# Minibinder mutations against a Euzebya acetyltransferase

The target was ribosomal-protein-S18p-alanine acetyltransferase from Euzebya, possibly a single domain of it.

Target sequence: MTAVTVRPMVPDHLPEVLAIEQAVQPQPWTEGLFLAELAEPTRAYRVALDPSGTVLGFGGILVAVDEMHVTTLATSADHLRRGIASHLMVELMDEALARGATAATLEVRTENHAAQRLYARFGFAPVGVRPGYYAATGEDALIMWAHDIDGADAARRLDGLRVASATARTATLEGAR

Starting binder: MKAFLVFKGKLKEFDSYDELEEYAKKNEELAERFGKLPKTKEEAIEQAKKNGTFVYADDDIIYSLVNQ

Modelled complex:
């Protein structure tokens, strides 16, 4: 398992972020959109880095009052880097909770089964579909919600996911050569 | 309480767990899968009442109960 460190996204990350975005997203965000998002106080963006500082993936949230919205989540197309999205989600959920979120929501393509299963592990439940949500492809969005993310059951779920991530991250830092 | 099933990339919505169960019985693969679920119907409903939602996922299905 490749060691992963999660850090706040800054403009210096954008060349690698955009390369991933353009490779994996059907409708990639522009550099200008990322810069605007980084400037917004209600947003929080993170990058996942390997020990050399290479960007493996990124994600972001919006917290409005008490609701977290996952705005984006993407990982490099390298299948040997499994678990990157989980590392990002742990850190994003922690940030949303720190900002007072009690619920979370997202949209995900109905064909993106891997992302749907990832979100389900984090407690997001399918609750509906928006037909034709993705205009360029005509694809539908699956709407997923996690309620009571600040509750005891949710805390136990997230703590289990965090422990796995923190153990790997800590071991990497201590064993750096 | 509404139920949702994601199976083979398609989402279906049901007005209850009972309707989801009835639907699953009509598909041999789903019927076998539902017979092997780790939580009983009653356990899933209780979790949905407690937490607002219940979700189960594996490599083949996701299903949820939403307490509305």
């Amino acid at each position: 398992m490749t060691a992963v460190t999660v850090r706040p996204m800054v403009p210096d990350h954008l060349p690698e972020v955009l390369a991933i975005e353009q490779a994996v997203q059907p409708q990639p965000w522009t550099e200008g959109l990322f810069l605007a998002e980084l400037a917004e106080p209600t947003r929080a963006y993170r990058v996942a880095l390997d020990p050399s500082g290479t960007v493996l993936g990124f994600g972001g949230i919006l917290v409005a009052v008490d609701e977290m919205h996952v705005t984006t989540l993407a990982t490099s197309a390298d299948h040997l880097r499994r678990g990157i999205a989980s590392h990002l989600m742990v850190e994003l959920m922690d940030e949303a909770l720190a900002r007072g979120a009690t619920a979370a929501t997202l949209e995900v393509r109905t064909e993106n089964h891997a992302a749907q299963r990832l979100y389900a592990r984090f407690g997001f439940a399918p609750v509906g579909v928006r037909p034709g949500y993705y205009a360029a492809t005509g694809e539908d969005a699956l709407i997923m919600w996690a309620h009571d993310i600040d509750g005891a059951d949710a805390a136990r779920r997230l703590d289990g996911l965090r422990v796995a991530s923190a153990t790997a991250r800590t071991a990497t830092l201590e064993g750096a050569r | 309480m509404k139920a949702f099933l994601v199976f083979k990339g398609k989402l279906k919505e049901f007005d209850s767990y009972d309707e989801l169960e009835e639907y699953a019985k009509k598909n041999e693969e789903l019927a076998e899968r539902f017979g092997k679920l780790p939580k009983t119907k009653e356990e899933a409903i209780e979790q949905a009442k407690k937490n607002g939602t219940f979700v189960y996922a594996d490599d083949d299905i996701i299903y949820s109960l939403v307490n509305q």

All structures here were computed, so every effect on binding is a prediction and not a measurement.

## 1. Phe4 to Val, Val55 to Glu

Binder Phe4, in strand 1, rested on target Pro126 and Val127, while Val55, in strand 3, lay against target Gly123, Phe124 and Ala125. Mutating them to Val and Glu was predicted to impair binding severely, and no reliable complex emerged. Valine may have covered too little surface, or glutamate may have buried a charge.

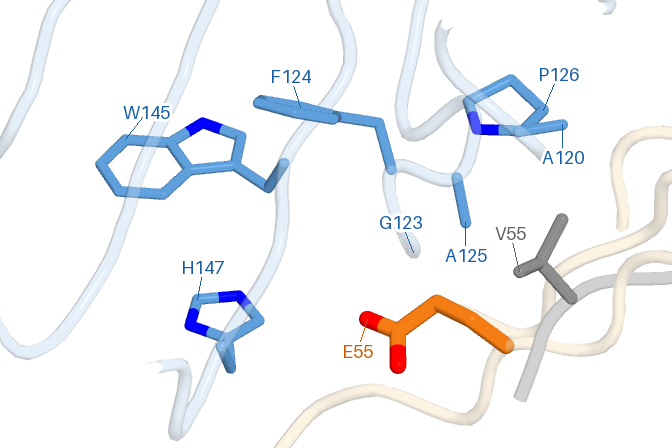
Val55 to Glu near target Gly123, Phe124 and Ala125, with the old side chain gray, the new one orange and target residues blue. These views use one predicted model apiece and draw its polar contacts as dashes; the discussion ignores those that don't recur across predictions.

## 2. Ala57 to Asp, Ile62 to Val

In the binder, Ala57 of strand 3 grazed target Ala120, and Ile62 of strand 4 contacted target Gln116, Arg117, Ala120 and Pro126. Introducing Asp and Val was expected to reduce affinity greatly. Placement became uncertain, perhaps because a carboxylate faced a nonpolar spot or the shorter valine left a gap.

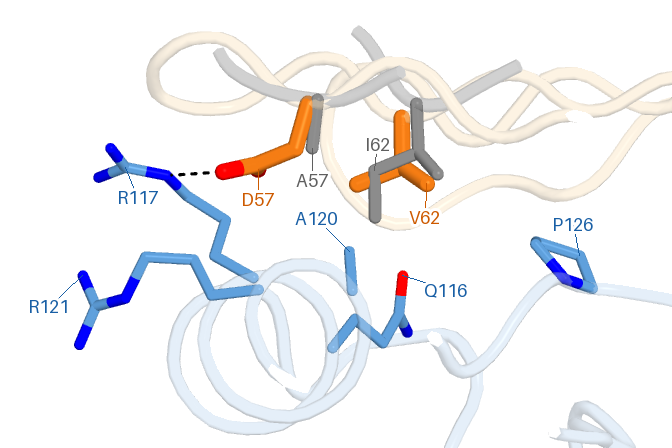
Ile62 to Val and Ala57 to Asp near target Gln116, Arg117, Ala120 and Pro126.

## 3. Phe4 to Trp, Asp58 to Gly

This design enlarged the binder's ring over target Pro126 and Val127 and removed the strand 3 side chain that brushed target Arg117. It was predicted to impair binding and had no dependable pose. The indole may have fitted poorly, or glycine may have loosened the strand.

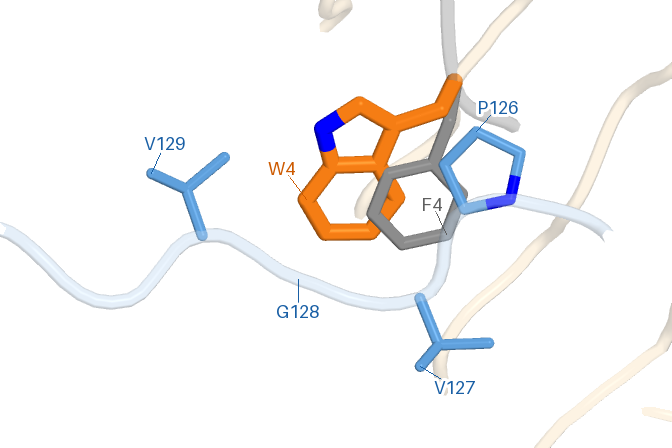
Phe4 to Trp beside target Pro126 and Val127.

## 4. Gly9 to Ala, Val55 to Ile

Binder Gly9, a loop residue lightly touching target Thr110 and His113, became Ala, and Val55, over target Gly123 to Ala125, became Ile. A large reduction in affinity was expected, with no convincing bound arrangement. Both mutations added just one carbon, suggesting that either the loop needed glycine's flexibility or Val55 had little spare room.

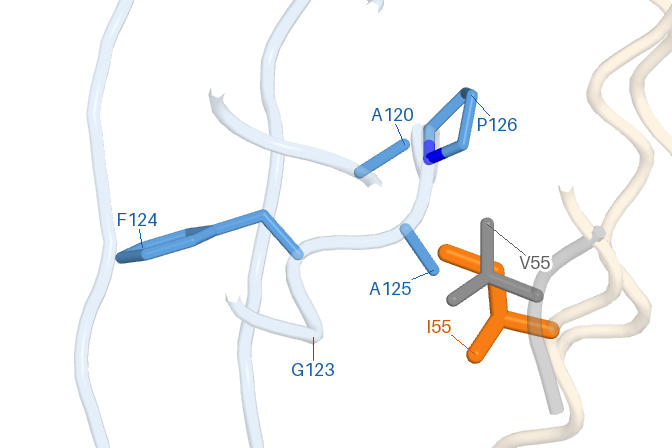
Val55 to Ile beside target Gly123, Phe124 and Ala125.

## 5. Gly9 to Leu, Val55 to Leu

The same binder positions, facing the same target residues, both received leucine. Binding was predicted to be badly impaired, and the binder's position was unresolved. Hydrophobicity at position 55 was evidently not enough, although the loop mutation could also have been responsible.

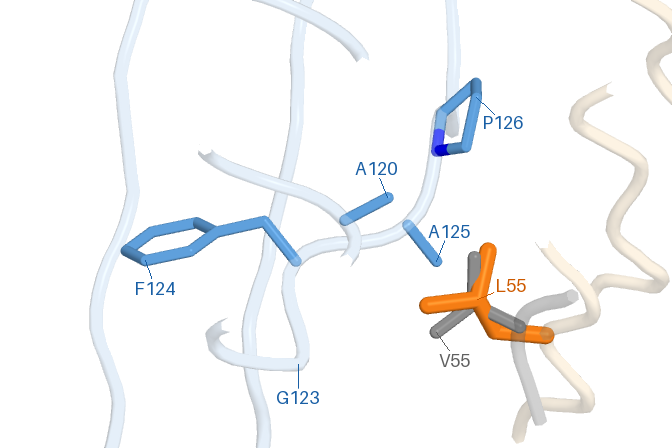
Val55 to Leu beside target Gly123, Phe124 and Ala125.

## 6. Phe4 to Gln, Val66 to Ile

Binder Phe4 and strand 4's Val66 both leaned on target Val127, with Phe4 also covering Pro126. The Gln and Ile pair was expected to reduce affinity sharply and gave no trustworthy complex. A polar amide probably suited this nonpolar surface poorly, though isoleucine's effect was not isolated.

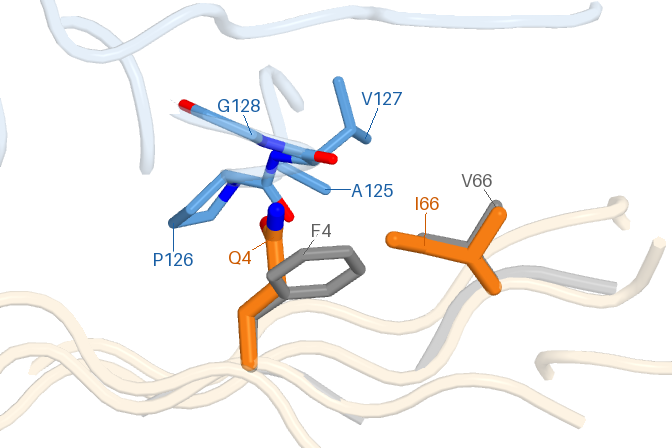
Phe4 to Gln and Val66 to Ile near target Pro126 and Val127, overlaid on the earlier design's pose.

## 7. Phe54 to Leu, Ile62 to Gly

Binder Phe54, in strand 3, only skimmed target Ala125, whereas Ile62 bridged the target's Ala120 helix and Pro126. Mutation to Leu and Gly was predicted to impair binding heavily. No pose was well supported, plausibly because glycine emptied that space and weakened the binder's sheet.

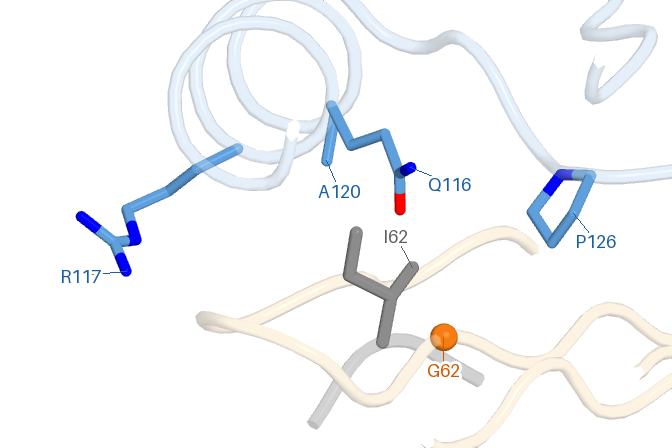
Ile62 to Gly near target Gln116, Arg117, Ala120 and Pro126.

## 8. Gln47 to Glu, Thr53 to Ser

Binder Gln47, in helix 3, had no lasting target contact, and Thr53, in strand 3, sat against target Ala125. With Glu and Ser in their places, affinity was expected to be enhanced, and this design became the running best.

Glu47 formed a salt bridge with target Arg157, while Ser53 only brushed target Ala125 and His147. Binder Val66 lost its contact with target Val127. The charge pair or relief of crowding at position 53 could have explained the gain.

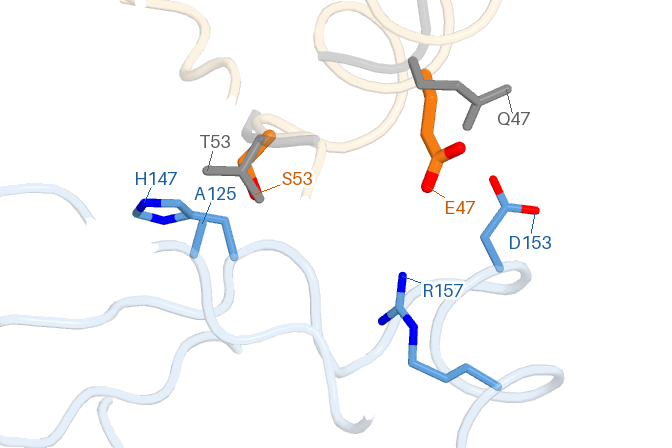
Thr53 to Ser and Gln47 to Glu with target Ala125, His147, Asp153 and Arg157.

## 9. Phe54 to Trp, Ala57 to Pro, Tyr63 to Trp

Binder Phe54 and Ala57 grazed target Ala125 and Ala120, respectively, while Tyr63 in strand 4 made no steady contact. Together the three mutations were predicted to improve binding, and they joined Glu47 and Ser53 in the running best.

Pro57 nestled against target Ala120 and Arg121, but neither tryptophan held a target contact. Binder Leu11 gained contact with target Pro126, Ile62 settled against Ala120, and Val66 regained Val127. Binder Ser64 lost both its contact with target Ala125 and its hydrogen bond to the Pro126 backbone. Proline's ring may have complemented the target helix, though the tryptophans could have helped through the fold.

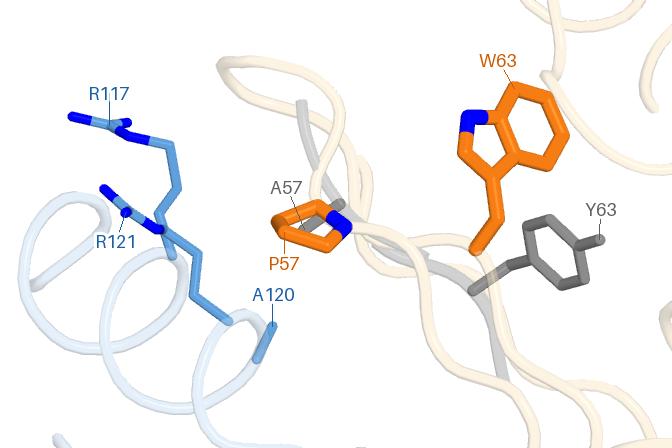
Ala57 to Pro and Tyr63 to Trp with target Arg117, Ala120 and Arg121.

## 10. Lys50 to Gln, Val55 to Tyr

Binder Lys50, in helix 3, formed a salt bridge with target Asp153, and Val55 now contacted target Ala120 as well as Gly123 to Ala125. Against the running best, Gln and Tyr were expected to reduce affinity drastically, leaving no credible pose. Glutamine could not preserve the charge pair, and tyrosine was probably too bulky.

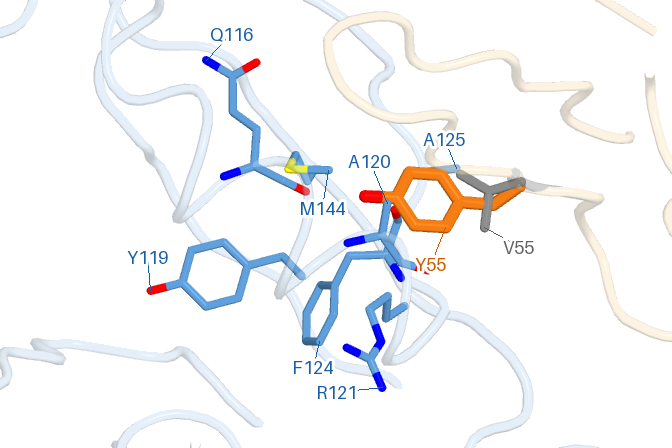
Val55 to Tyr near target Ala120, Phe124 and Ala125, overlaid on the earlier design's pose.

## 11. Asn51 to His, Ser53 to Val

The binder's Asn51, in helix 3, hydrogen-bonded to target Asp153, while Ser53 lightly touched target Gly123 and Ala125. His and Val were predicted to impair binding greatly, and the complex became uncertain. Histidine may have missed the hydrogen bond, or valine may have crowded its site.

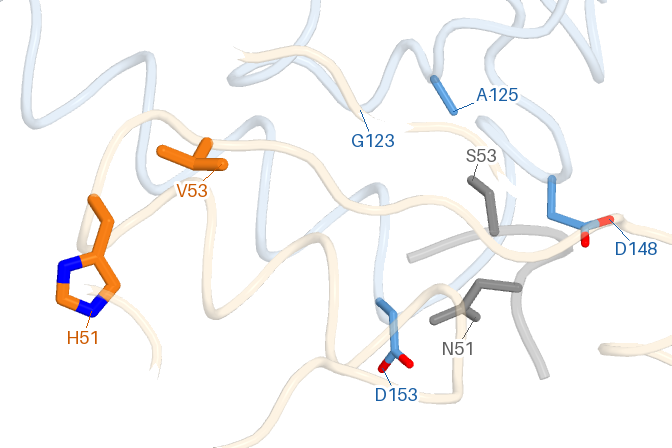
Asn51 to His and Ser53 to Val near target Gly123, Ala125 and Asp153, overlaid on the earlier design's pose.

## 12. Phe4 to Asp, Asp59 to Gln

Here the binder exchanged its ring over target Pro126 and Val127 for an acid, and neutralized a loop residue that skimmed target Arg117. Affinity was expected to be steeply reduced, with no reliable placement. Like valine, tryptophan and glutamine, aspartate may have failed to match phenylalanine's nonpolar shape.

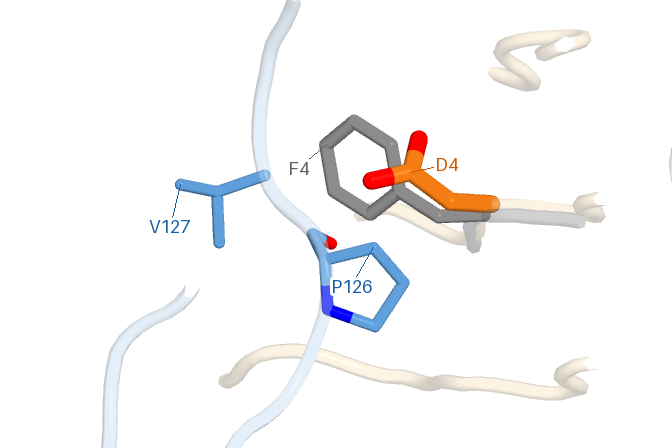
Phe4 to Asp beside target Pro126 and Val127, overlaid on the earlier design's pose.

## 13. Lys50 to Arg, Ser53 to Met, Ile62 to Met

Binder Lys50 paired with target Asp153, Ser53 brushed Gly123 and Ala125, and Ile62 contacted Gln116, Ala120 and Pro126. This design was predicted to impair binding severely and produced no firm pose. Although arginine kept the charge and methionine kept position 62 hydrophobic, altered shape at any of the three sites may have spoiled the fit.

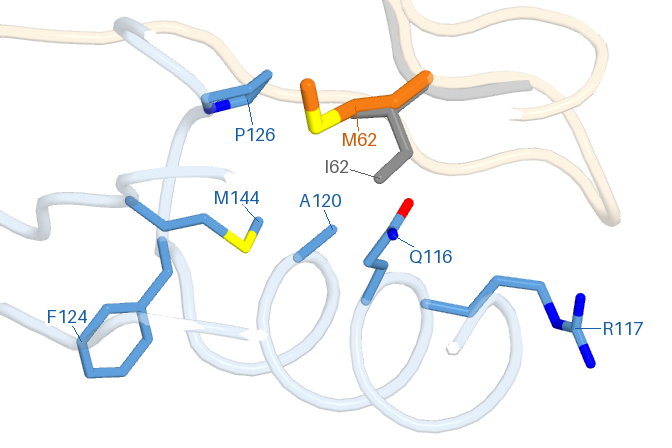
Ile62 to Met near target Gln116, Ala120 and Pro126, overlaid on the earlier design's pose.

## 14. Lys10 to Glu, Ala44 to Ile

Neither binder Lys10, in strand 2, nor Ala44, in helix 3, consistently touched the target. Mutating them to Glu and Ile was expected to enhance affinity, and both were carried into the running best. The new side chains also made no steady target contact, so the contacts did not explain the gain.

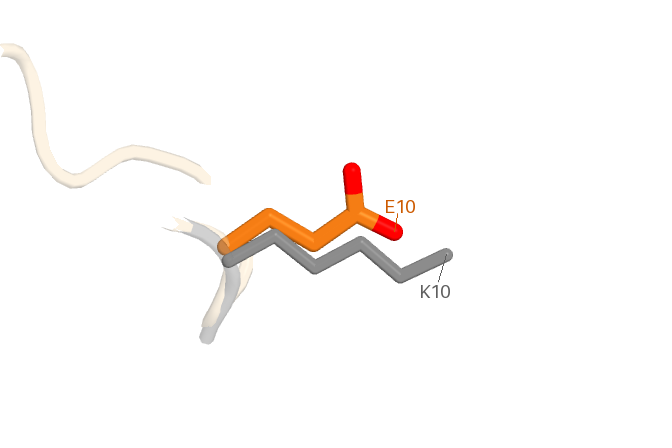
Lys10 to Glu, with no target residue close enough to draw.

## 15. Val6 to Met, Asn51 to Tyr, Asp59 to Glu

Binder Val6, in strand 1, contacted target Pro126 and Leu142, Asn51 hydrogen-bonded to Asp153, and Asp59 grazed Arg117. The combination was predicted to impair binding, so the running best stayed.

Met6 kept target Leu142 but traded Pro126 for Thr110. Tyr51 lay against target Asp153, Ala154 and Arg157 without the hydrogen bond, and Glu59 made a backbone hydrogen bond with target Arg117. Binder Phe4 lost target Pro126, while Lys50 lost both its salt bridge and its unfavorable proximity to target Arg156. The new contacts apparently did not repay the losses at Pro126 and Asp153.

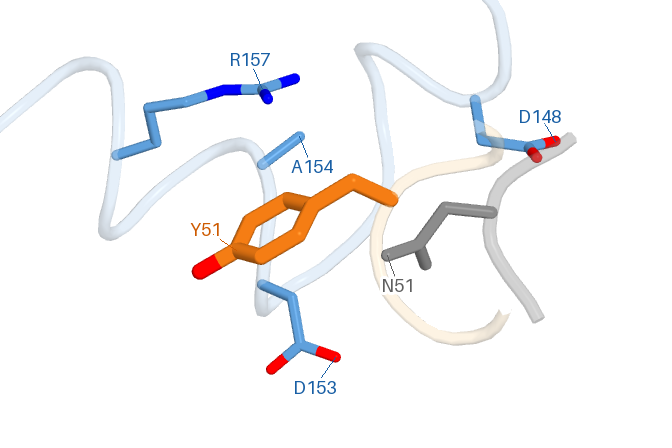
Asn51 to Tyr with target Asp153, Ala154 and Arg157.

## Overall best design

Design 14 was the best, combining Glu10, Ile44, Glu47, Ser53, Trp54, Pro57 and Trp63. Its interface was confidently modeled, and it was predicted to improve binding greatly over the start.

Final binder: MKAFLVFKGELKEFDSYDELEEYAKKNEELAERFGKLPKTKEEIIEEAKKNGSWVYPDDDIIWSLVNQ

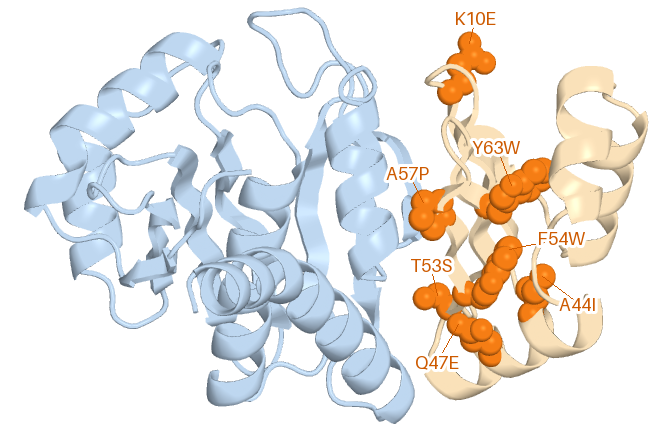
The final complex, with the target pale blue, the binder pale orange and side chains that differ from the start as orange spheres.

## What the predictions favored

The predictions favored close nonpolar coverage of the target strand around Pro126. Binder Phe4, Val6, Leu11, Ile62 and Ser64 converged on that proline, with Phe4 and Val66 covering target Val127 and Leu11 reaching Val129 and Leu142. Around target Ala120, they favored compact Val55, branched Ile62 and the Pro57 ring, with small Ser53 near target Ala125.

Target Asp153 was best met by positively charged Lys50 and hydrogen-bonding Asn51. Binder Glu47's salt bridge to target Arg157 was not among the final contacts, making it a less certain feature.

The predictions argued against replacing binder Phe4, enlarging or charging Val55, reshaping Ile62, or disturbing the Asp153 contacts. Because mutations always came in groups, these preferences remained inferences about individual positions.